Side-chain changes in a minibinder against a Sphingomonadales thermonuclease family protein

The starting design is an 83-residue minibinder that lays two helices against its target, a thermonuclease family protein from Sphingomonadales. Nothing here is measured in a laboratory: the structures are computed, and each effect is judged from the modelled interface.

Target sequence: MFLWDGSPSAATPDDPDAFSCSAPYIHDGDNIRCKEIGRGRLYGIDAPEMPGACRPGRRCTPGDPIASRDHLRSLVASGNVRCRRIETDRYERAILQCWANGIDLACAQVKAGHAVERYGNLRCS

Starting binder sequence: PPPPPLSDEQYERMMRYMEEYMRYKQYQQRELRDLIRQALQQAQYQQGQGQQQAENLLEQIRLAQEVQREDDAKFMRQLQELL

Structure prediction before any mutation:
Amino acid sequence: MFLWDGSPSAATPDDPDAFSCSAPYIHDGDNIRCKEIGRGRLYGIDAPEMPGACRPGRRCTPGDPIASRDHLRSLVASGNVRCRRIETDRYERAILQCWANGIDLACAQVKAGHAVERYGNLRCS
Amino acid sequence: PPPPPLSDEQYERMMRYMEEYMRYKQYQQRELRDLIRQALQQAQYQQGQGQQQAENLLEQIRLAQEVQREDDAKFMRQLQELL
């Protein structure tokens, strides 16, 4: 097939468009902030919402938001976090694919049960 | 037109929602205090590796405060919509 499939999940951390994410700050299970990018969101997943973010009566991703955040924190603690920008919304939140030591963070969150896949377009091995 | 009064079940759910957020606020304050303590310890011993760690901790503190403000604003907006 000569057509590119369009999926951003095919990239690797050695992609020439990837950049280092310095001093990563993890607030919840699907967001990351770096000195280089400010506010970032991991592509293709939804993690449980922190207390107060899921108002009563709304359906939010089930699970423990603190456990989800802590798992993502453990992934980035190994260091060498690299990210690639997939999209930038009009209000400057970057939609990112990120790796820590070659491990795709979004995929790792889903595999561990700490996030759900958003649109079925992640390519996790 | 004014919103309907809360049922007993709705009132209890709203109280639980508020109480969970208040406990989360206490958790956020403990985390911030621990980051500040670590940053002060690193600044007290300003040698090579300690200086770099102190700078990283200061960035973590700034980001934690930013997130706390965003969480408070979101909680306040959602509370206003329910009242």

On the binder's first helix, Y17, Y21 and Y24 line the target loop running from M50 to P56, while Y27 and E31 meet a target helix bearing I66, R69 and R73. On the second helix, Q60, L63, A64 and V67 cover target Y25 and H27, and E66 and E70 pair with target R33. The far end of that helix returns to the loop, where binder K74, Q78, E81 and L82 meet target A53, R55 and P56. Every swap is made in the binder, on the current lead, which is initially the starting design.

1. The variant with Y17→G, E20→I, V67→K and D71→A is predicted to bind far worse, and the model cannot place it reliably. Glycine removes the ring that lies along target G52, R55 and P56, together with its hydrogen bond to the G52 backbone, while lysine puts a charge beside target H27. Either could be costly, but the four swaps cannot be separated.

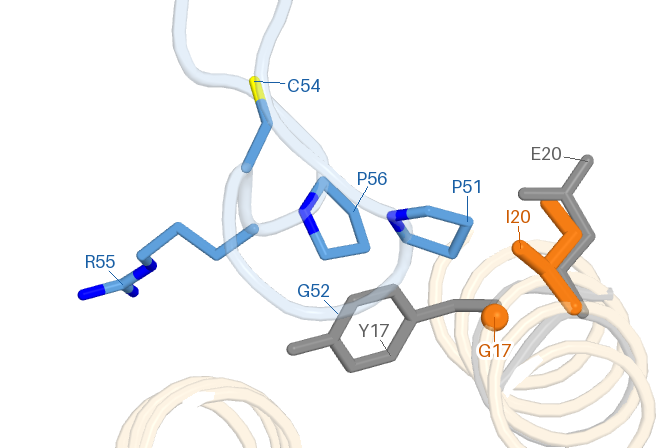
Y17→G and E20→I overlaid on the earlier pose near target P51, G52, R55 and P56, with old side chains gray, new ones orange and target residues blue. Only one of the repeated predictions is pictured each time, with dashes for its possible hydrogen bonds; a bond that most other predictions lack is treated as absent in the text.

2. E31→H with Q47→S underperforms in silico. Glutamate forms salt bridges with target R69 and R73, whereas histidine only rests against R73, and binder Y27 also loses its hold on R69. Position 47 lies in a loop with no lasting target contact, so the lost charge pairing is the likelier cause.

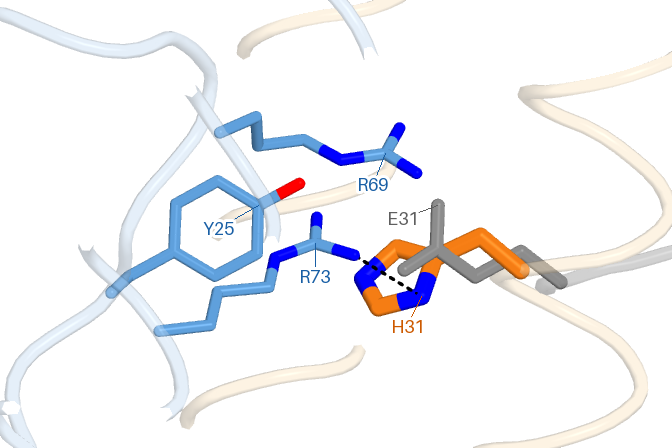
E31→H with target Y25, R69 and R73.

3. Combining Y17→F, Y21→D, D71→Q and L82→N gives a much poorer predicted binder, with no dependable docking position. Phenylalanine lacks the hydroxyl that bonds to the target G52 backbone, and small polar groups replace the side chains covering target G52 and P56. Together, the swaps plausibly strip the loop of its support.

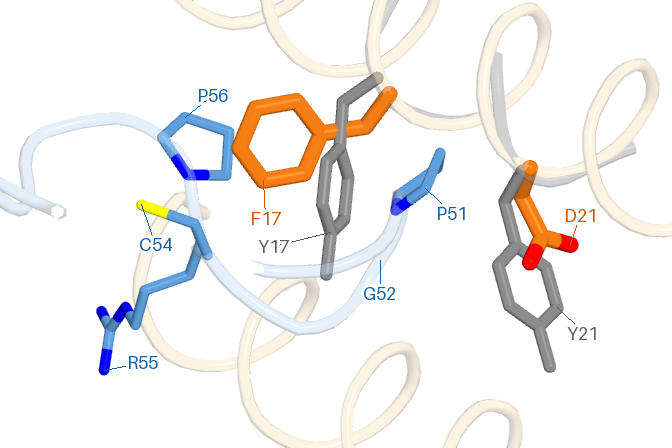
Y17→F and Y21→D overlaid on the earlier pose near target P51, G52, R55 and P56.

4. Q78→E leaves predicted binding essentially unchanged and is not kept. Like glutamine, glutamate lies against target R55, but its charge yields no salt bridge. Binder N56 and E59 gain contacts around target A23 and K35 without evident benefit.

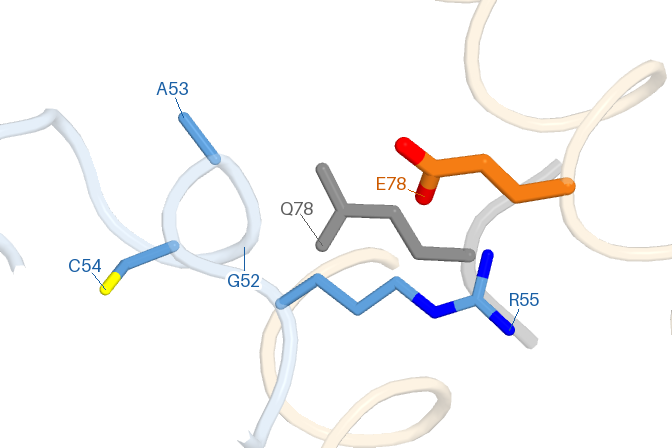
Q78→E beside target G52, A53, C54 and R55.

5. E20→R, L63→V, E66→F and E70→G together are predicted to destabilize the complex severely, leaving its arrangement uncertain. The acids that pair with target R33 are removed, and the side chain on target Y25 is shortened. Glycine may also weaken the helix, although no single cause can be identified.

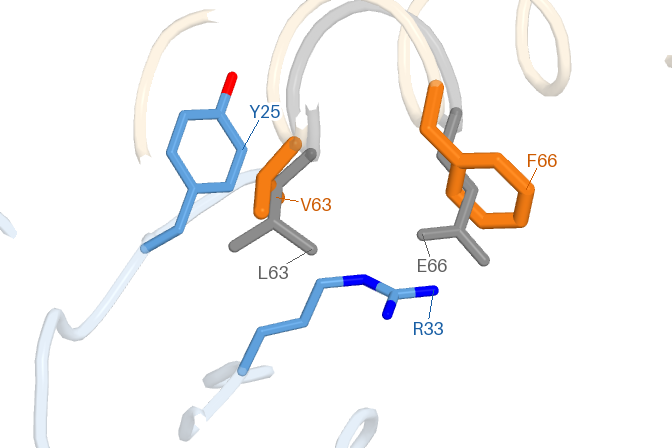
L63→V and E66→F with target Y25 and R33.

6. R13→E is predicted to bind better and becomes the current lead. Arginine has no persistent contact with the target, but glutamate settles against target P56, extending the first helix's coverage of the loop. Exchanging a positive charge for a negative one may also suit this arginine-rich surface, though no salt bridge appears.

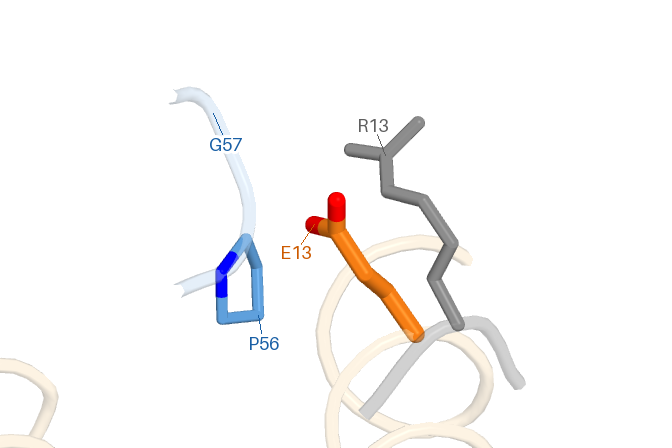
R13→E near target P56 and G57.

7. With Y17→L and E66→Q, the variant underperforms by a wide margin in silico. Leucine loses tyrosine's hydrogen bond and its packing along the target loop, and neighbouring binder E13 and Y21 slip from target P56 and G52. Glutamine reduces the salt bridge with target R33 to a hydrogen bond. Both regions are altered, so either swap may account for the loss.

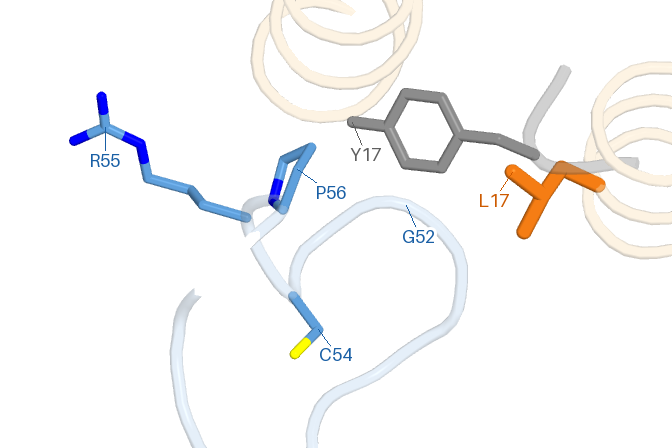
Y17→L with target G52, C54, R55 and P56.

8. E31→H, now made alone, is predicted to bind much worse. Histidine offers a hydrogen bond to target R73 in place of the salt bridges to R69 and R73, and binder Q60 leaves target Y25. In this background, a largely neutral ring appears to be a poor substitute for a carboxylate.

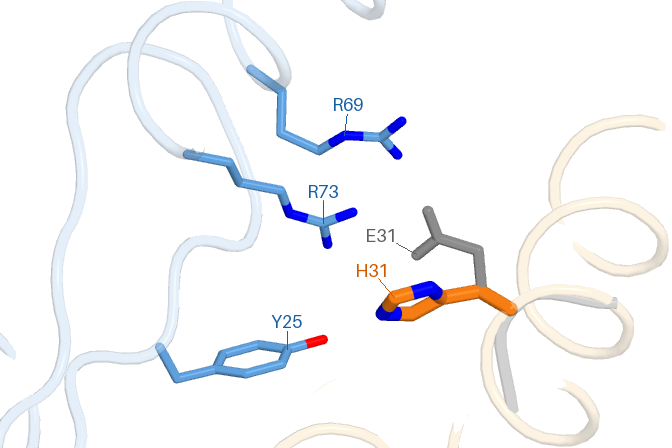
E31→H alongside target Y25, R69 and R73.

9. Y17→I, Y21→Q, E31→M and Q78→N produce a far poorer predicted binder. Isoleucine disengages from the target loop, glutamine only grazes target P51 and G52, and methionine merely brushes target R73. Asparagine extends the backbone hydrogen bonding at position 78 from target G52 to A53 and C54, but any benefit is apparently outweighed by the losses on the first helix.

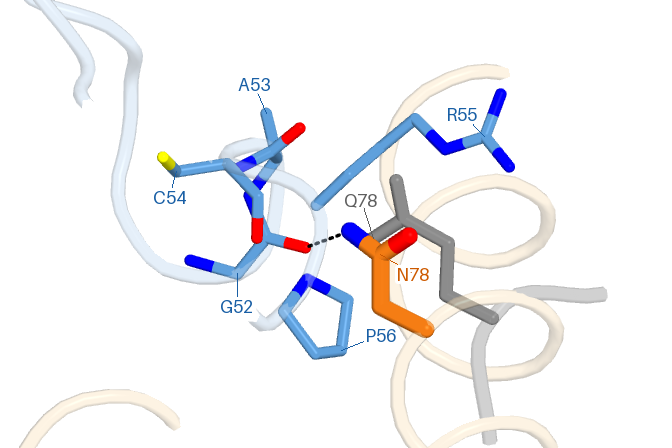
Q78→N beside the target loop from G52 to P56.

10. E66→R is predicted to destabilize the complex greatly. The salt bridge to target R33 gives way to positive charges in close proximity, and binder Q60 loses its contacts with target A23 and Y25. Because this swap stands alone, it gives direct support to an acid at position 66, with repulsion probably compounding the lost attraction.

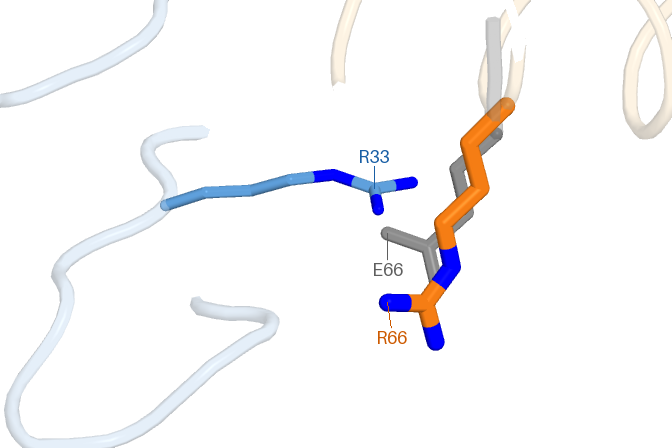
E66→R with target R33.

11. The set Y17→I, E70→I, D71→H and K74→I is predicted to bind far worse, and no trustworthy model of the complex emerges. It replaces the tyrosine on the target loop, an acid paired with target R33, the aspartate now hydrogen-bonded to target H27, and the lysine against target A53. The loss may well be cumulative.

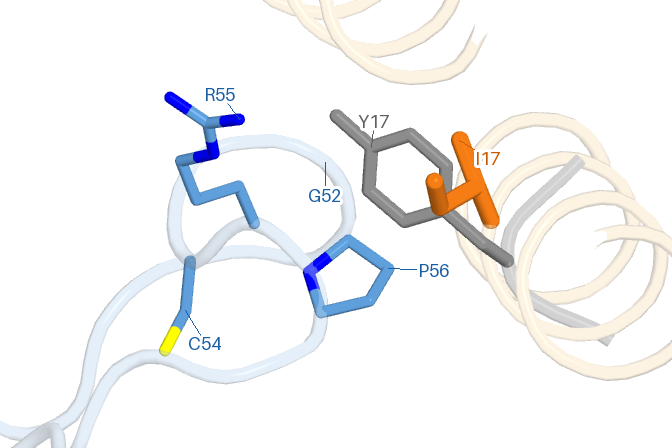
Y17→I overlaid on the earlier pose near target G52, C54, R55 and P56.

12. L63→W with Q78→N outperforms the current lead in silico and replaces it. Leucine touches only target Y25, while the broad tryptophan ring also reaches target R33, C34 and G38. Asparagine preserves glutamine's hydrogen bond to the target G52 backbone and its contact with R55, and binder Y21 gains target P51. The added packing suggests tryptophan as the main contributor, although neither swap is tested alone.

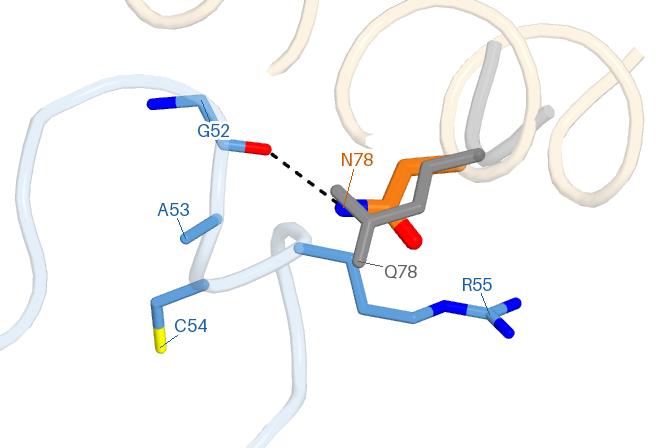
Q78→N with target G52, A53, C54 and R55.

13. E13→K with E81→N makes no clear difference to predicted binding, and neither is retained. Lysine keeps only a faint contact with target P56, and asparagine gives up the salt bridge to target R55. Binder Q60 gains a hydrogen bond to the target P24 backbone. These peripheral acids seem dispensable in this lead, which cautions against a simple charge explanation for variant 6.

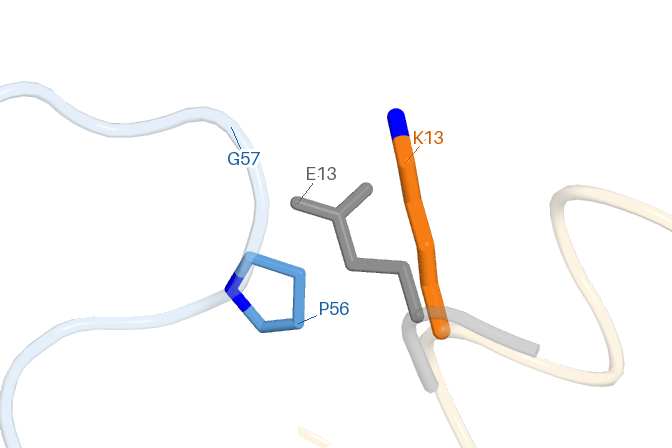
E13→K near target P56 and G57.

14. Pairing Y24→E with E66→Y yields a much poorer predicted binder whose placement is unresolved. A carboxylate replaces the ring covering the nonpolar target residues M50 and P51, while a ring replaces the carboxylate facing target R33. Each substitution seems chemically mismatched to its site.

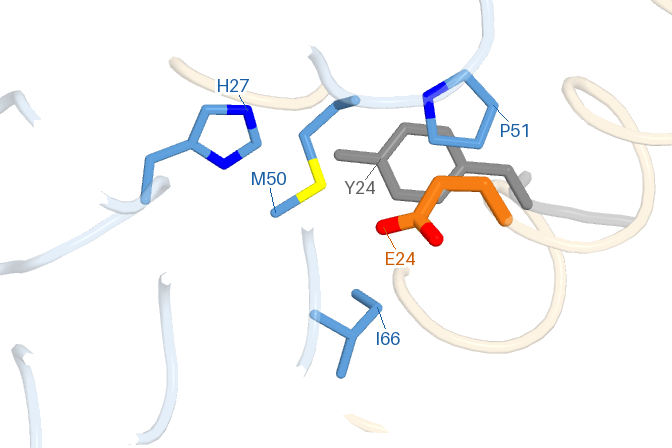
Y24→E overlaid on the earlier pose near target H27, M50, P51 and I66.

15. E66→K, D71→E, N78→H and E81→D together are predicted to bind worse. The last three preserve their interactions with target H27, G52 and R55, whereas lysine loses the salt bridge and scarcely reaches target R33. Binder Y17 also leaves target R55, and Q60 loses its bond to target A23. Position 66 is the likeliest source of the decline, in line with variant 10.

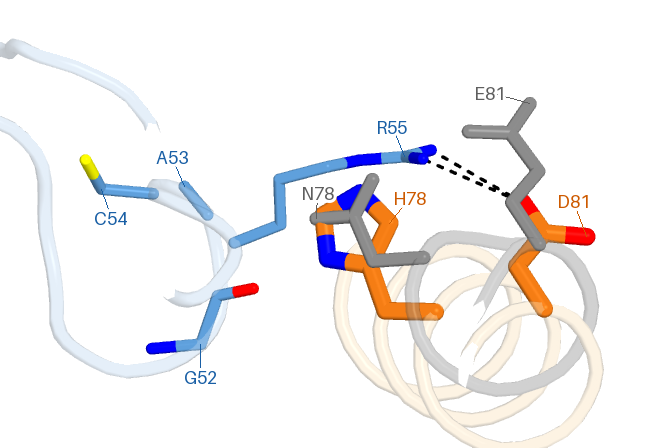
N78→H and E81→D beside target G52, A53, C54 and R55.

16. V67→L performs about as well as the current lead in silico and is set aside. The longer side chain adds target Y25 to valine's contact with H27, and binder Y24, N56 and Q60 gain contacts. However, binder E70 loses its salt bridge to target R33 and W63 leaves target G38, so the gains and losses may cancel.

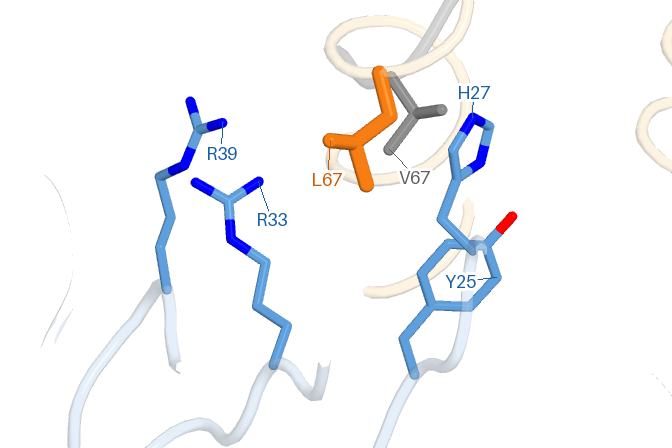
V67→L among target Y25, H27, R33 and R39.

17. For V67→Y with L82→M, predicted binding is about the same, and the current lead stands. Tyrosine spreads across target Y25, H27, R33 and R39, while methionine takes over leucine's contact with target P56. The surrounding contacts shift just as in variant 16. Position 67 thus appears to accept bulk without rewarding it.

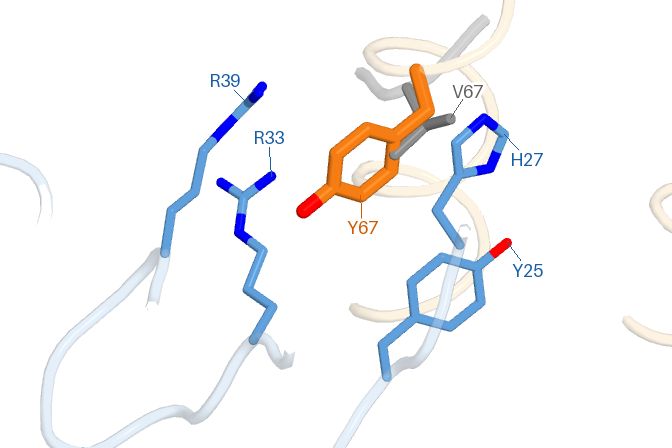
V67→Y among target Y25, H27, R33 and R39.

18. E31→H, made on the lead that carries W63 and N78, has little effect on predicted binding and is not adopted. The salt bridges again disappear, but histidine now lies against target Y25 and hydrogen-bonds to it. Binder Y27 leaves target I66 and gains a hydrogen bond to target R73. These replacements may explain why a swap that is costly in variants 2 and 8 is tolerated here.

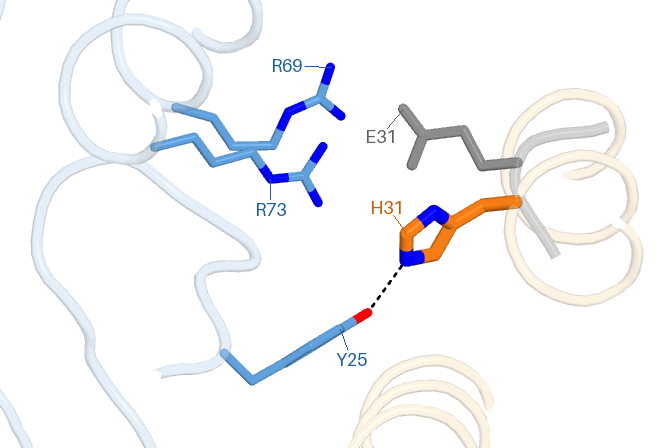
E31→H shown with target Y25, R69 and R73.

19. Y27→L, A54→H, V67→L and L82→M together are predicted to stabilize the complex, and all four are carried forward. L27 keeps tyrosine's contact with target I66 but gives up R69, and binder E31 gains a hydrogen bond to target Y25. L67 spans target Y25 and H27, M82 stays on target P56, and H54 makes no sustained contact. The swaps at 67 and 82 also feature in neutral variants, which points tentatively to the other two or to the combination, but the contacts do not clearly explain the gain.

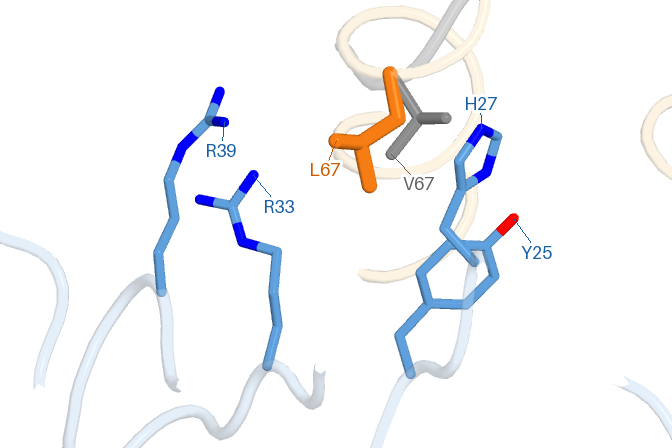
V67→L with target Y25, H27, R33 and R39.

Variant 19 is the best design overall. It carries R13→E, Y27→L, A54→H, L63→W, V67→L, Q78→N and L82→M, its interface is modelled with confidence, and it is predicted to bind far better than the starting design.

Final binder sequence: PPPPPLSDEQYEEMMRYMEEYMRYKQLQQRELRDLIRQALQQAQYQQGQGQQQHENLLEQIRWAQELQREDDAKFMRNLQEML

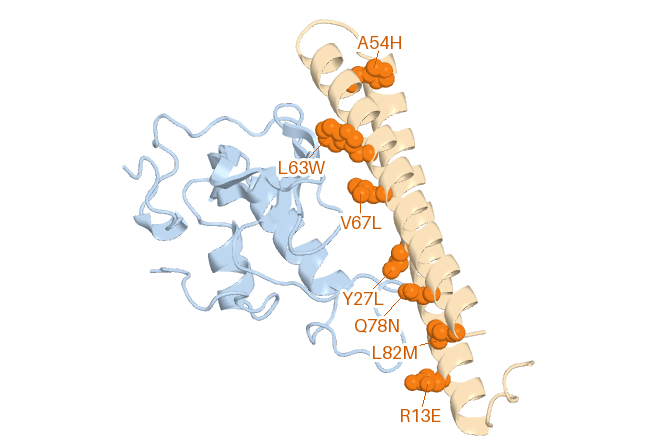
The whole final complex, with the target pale blue, the binder pale orange and side chains that differ from the start as orange spheres.

Along the target loop from M50 to P56, the predictions favor tyrosines at binder positions 17, 21 and 24, which cover nonpolar surface and, at 17, hydrogen-bond to the G52 backbone. Every variant replacing one of them fares far worse, although always alongside other swaps. The same loop accommodates glutamate at binder position 13, a hydrogen-bond donor such as asparagine at 78, and leucine or methionine at 82.

Around target Y25, H27 and R33, the favored arrangement is a large aromatic at binder position 63, a hydrophobic side chain at 67 and an acid at 71 for hydrogen bonding to H27. The clearest requirement is glutamate at binder position 66, which pairs with target R33 and, in the final design, R39. Glutamate is also the safer choice at 31, facing target R73, though its importance depends on the background, and leucine at 27 suffices to cover target I66. The predictions argue against a positive charge at 66, against small or charged replacements for the loop-facing tyrosines, and against assuming that extra contacts alone will improve a design.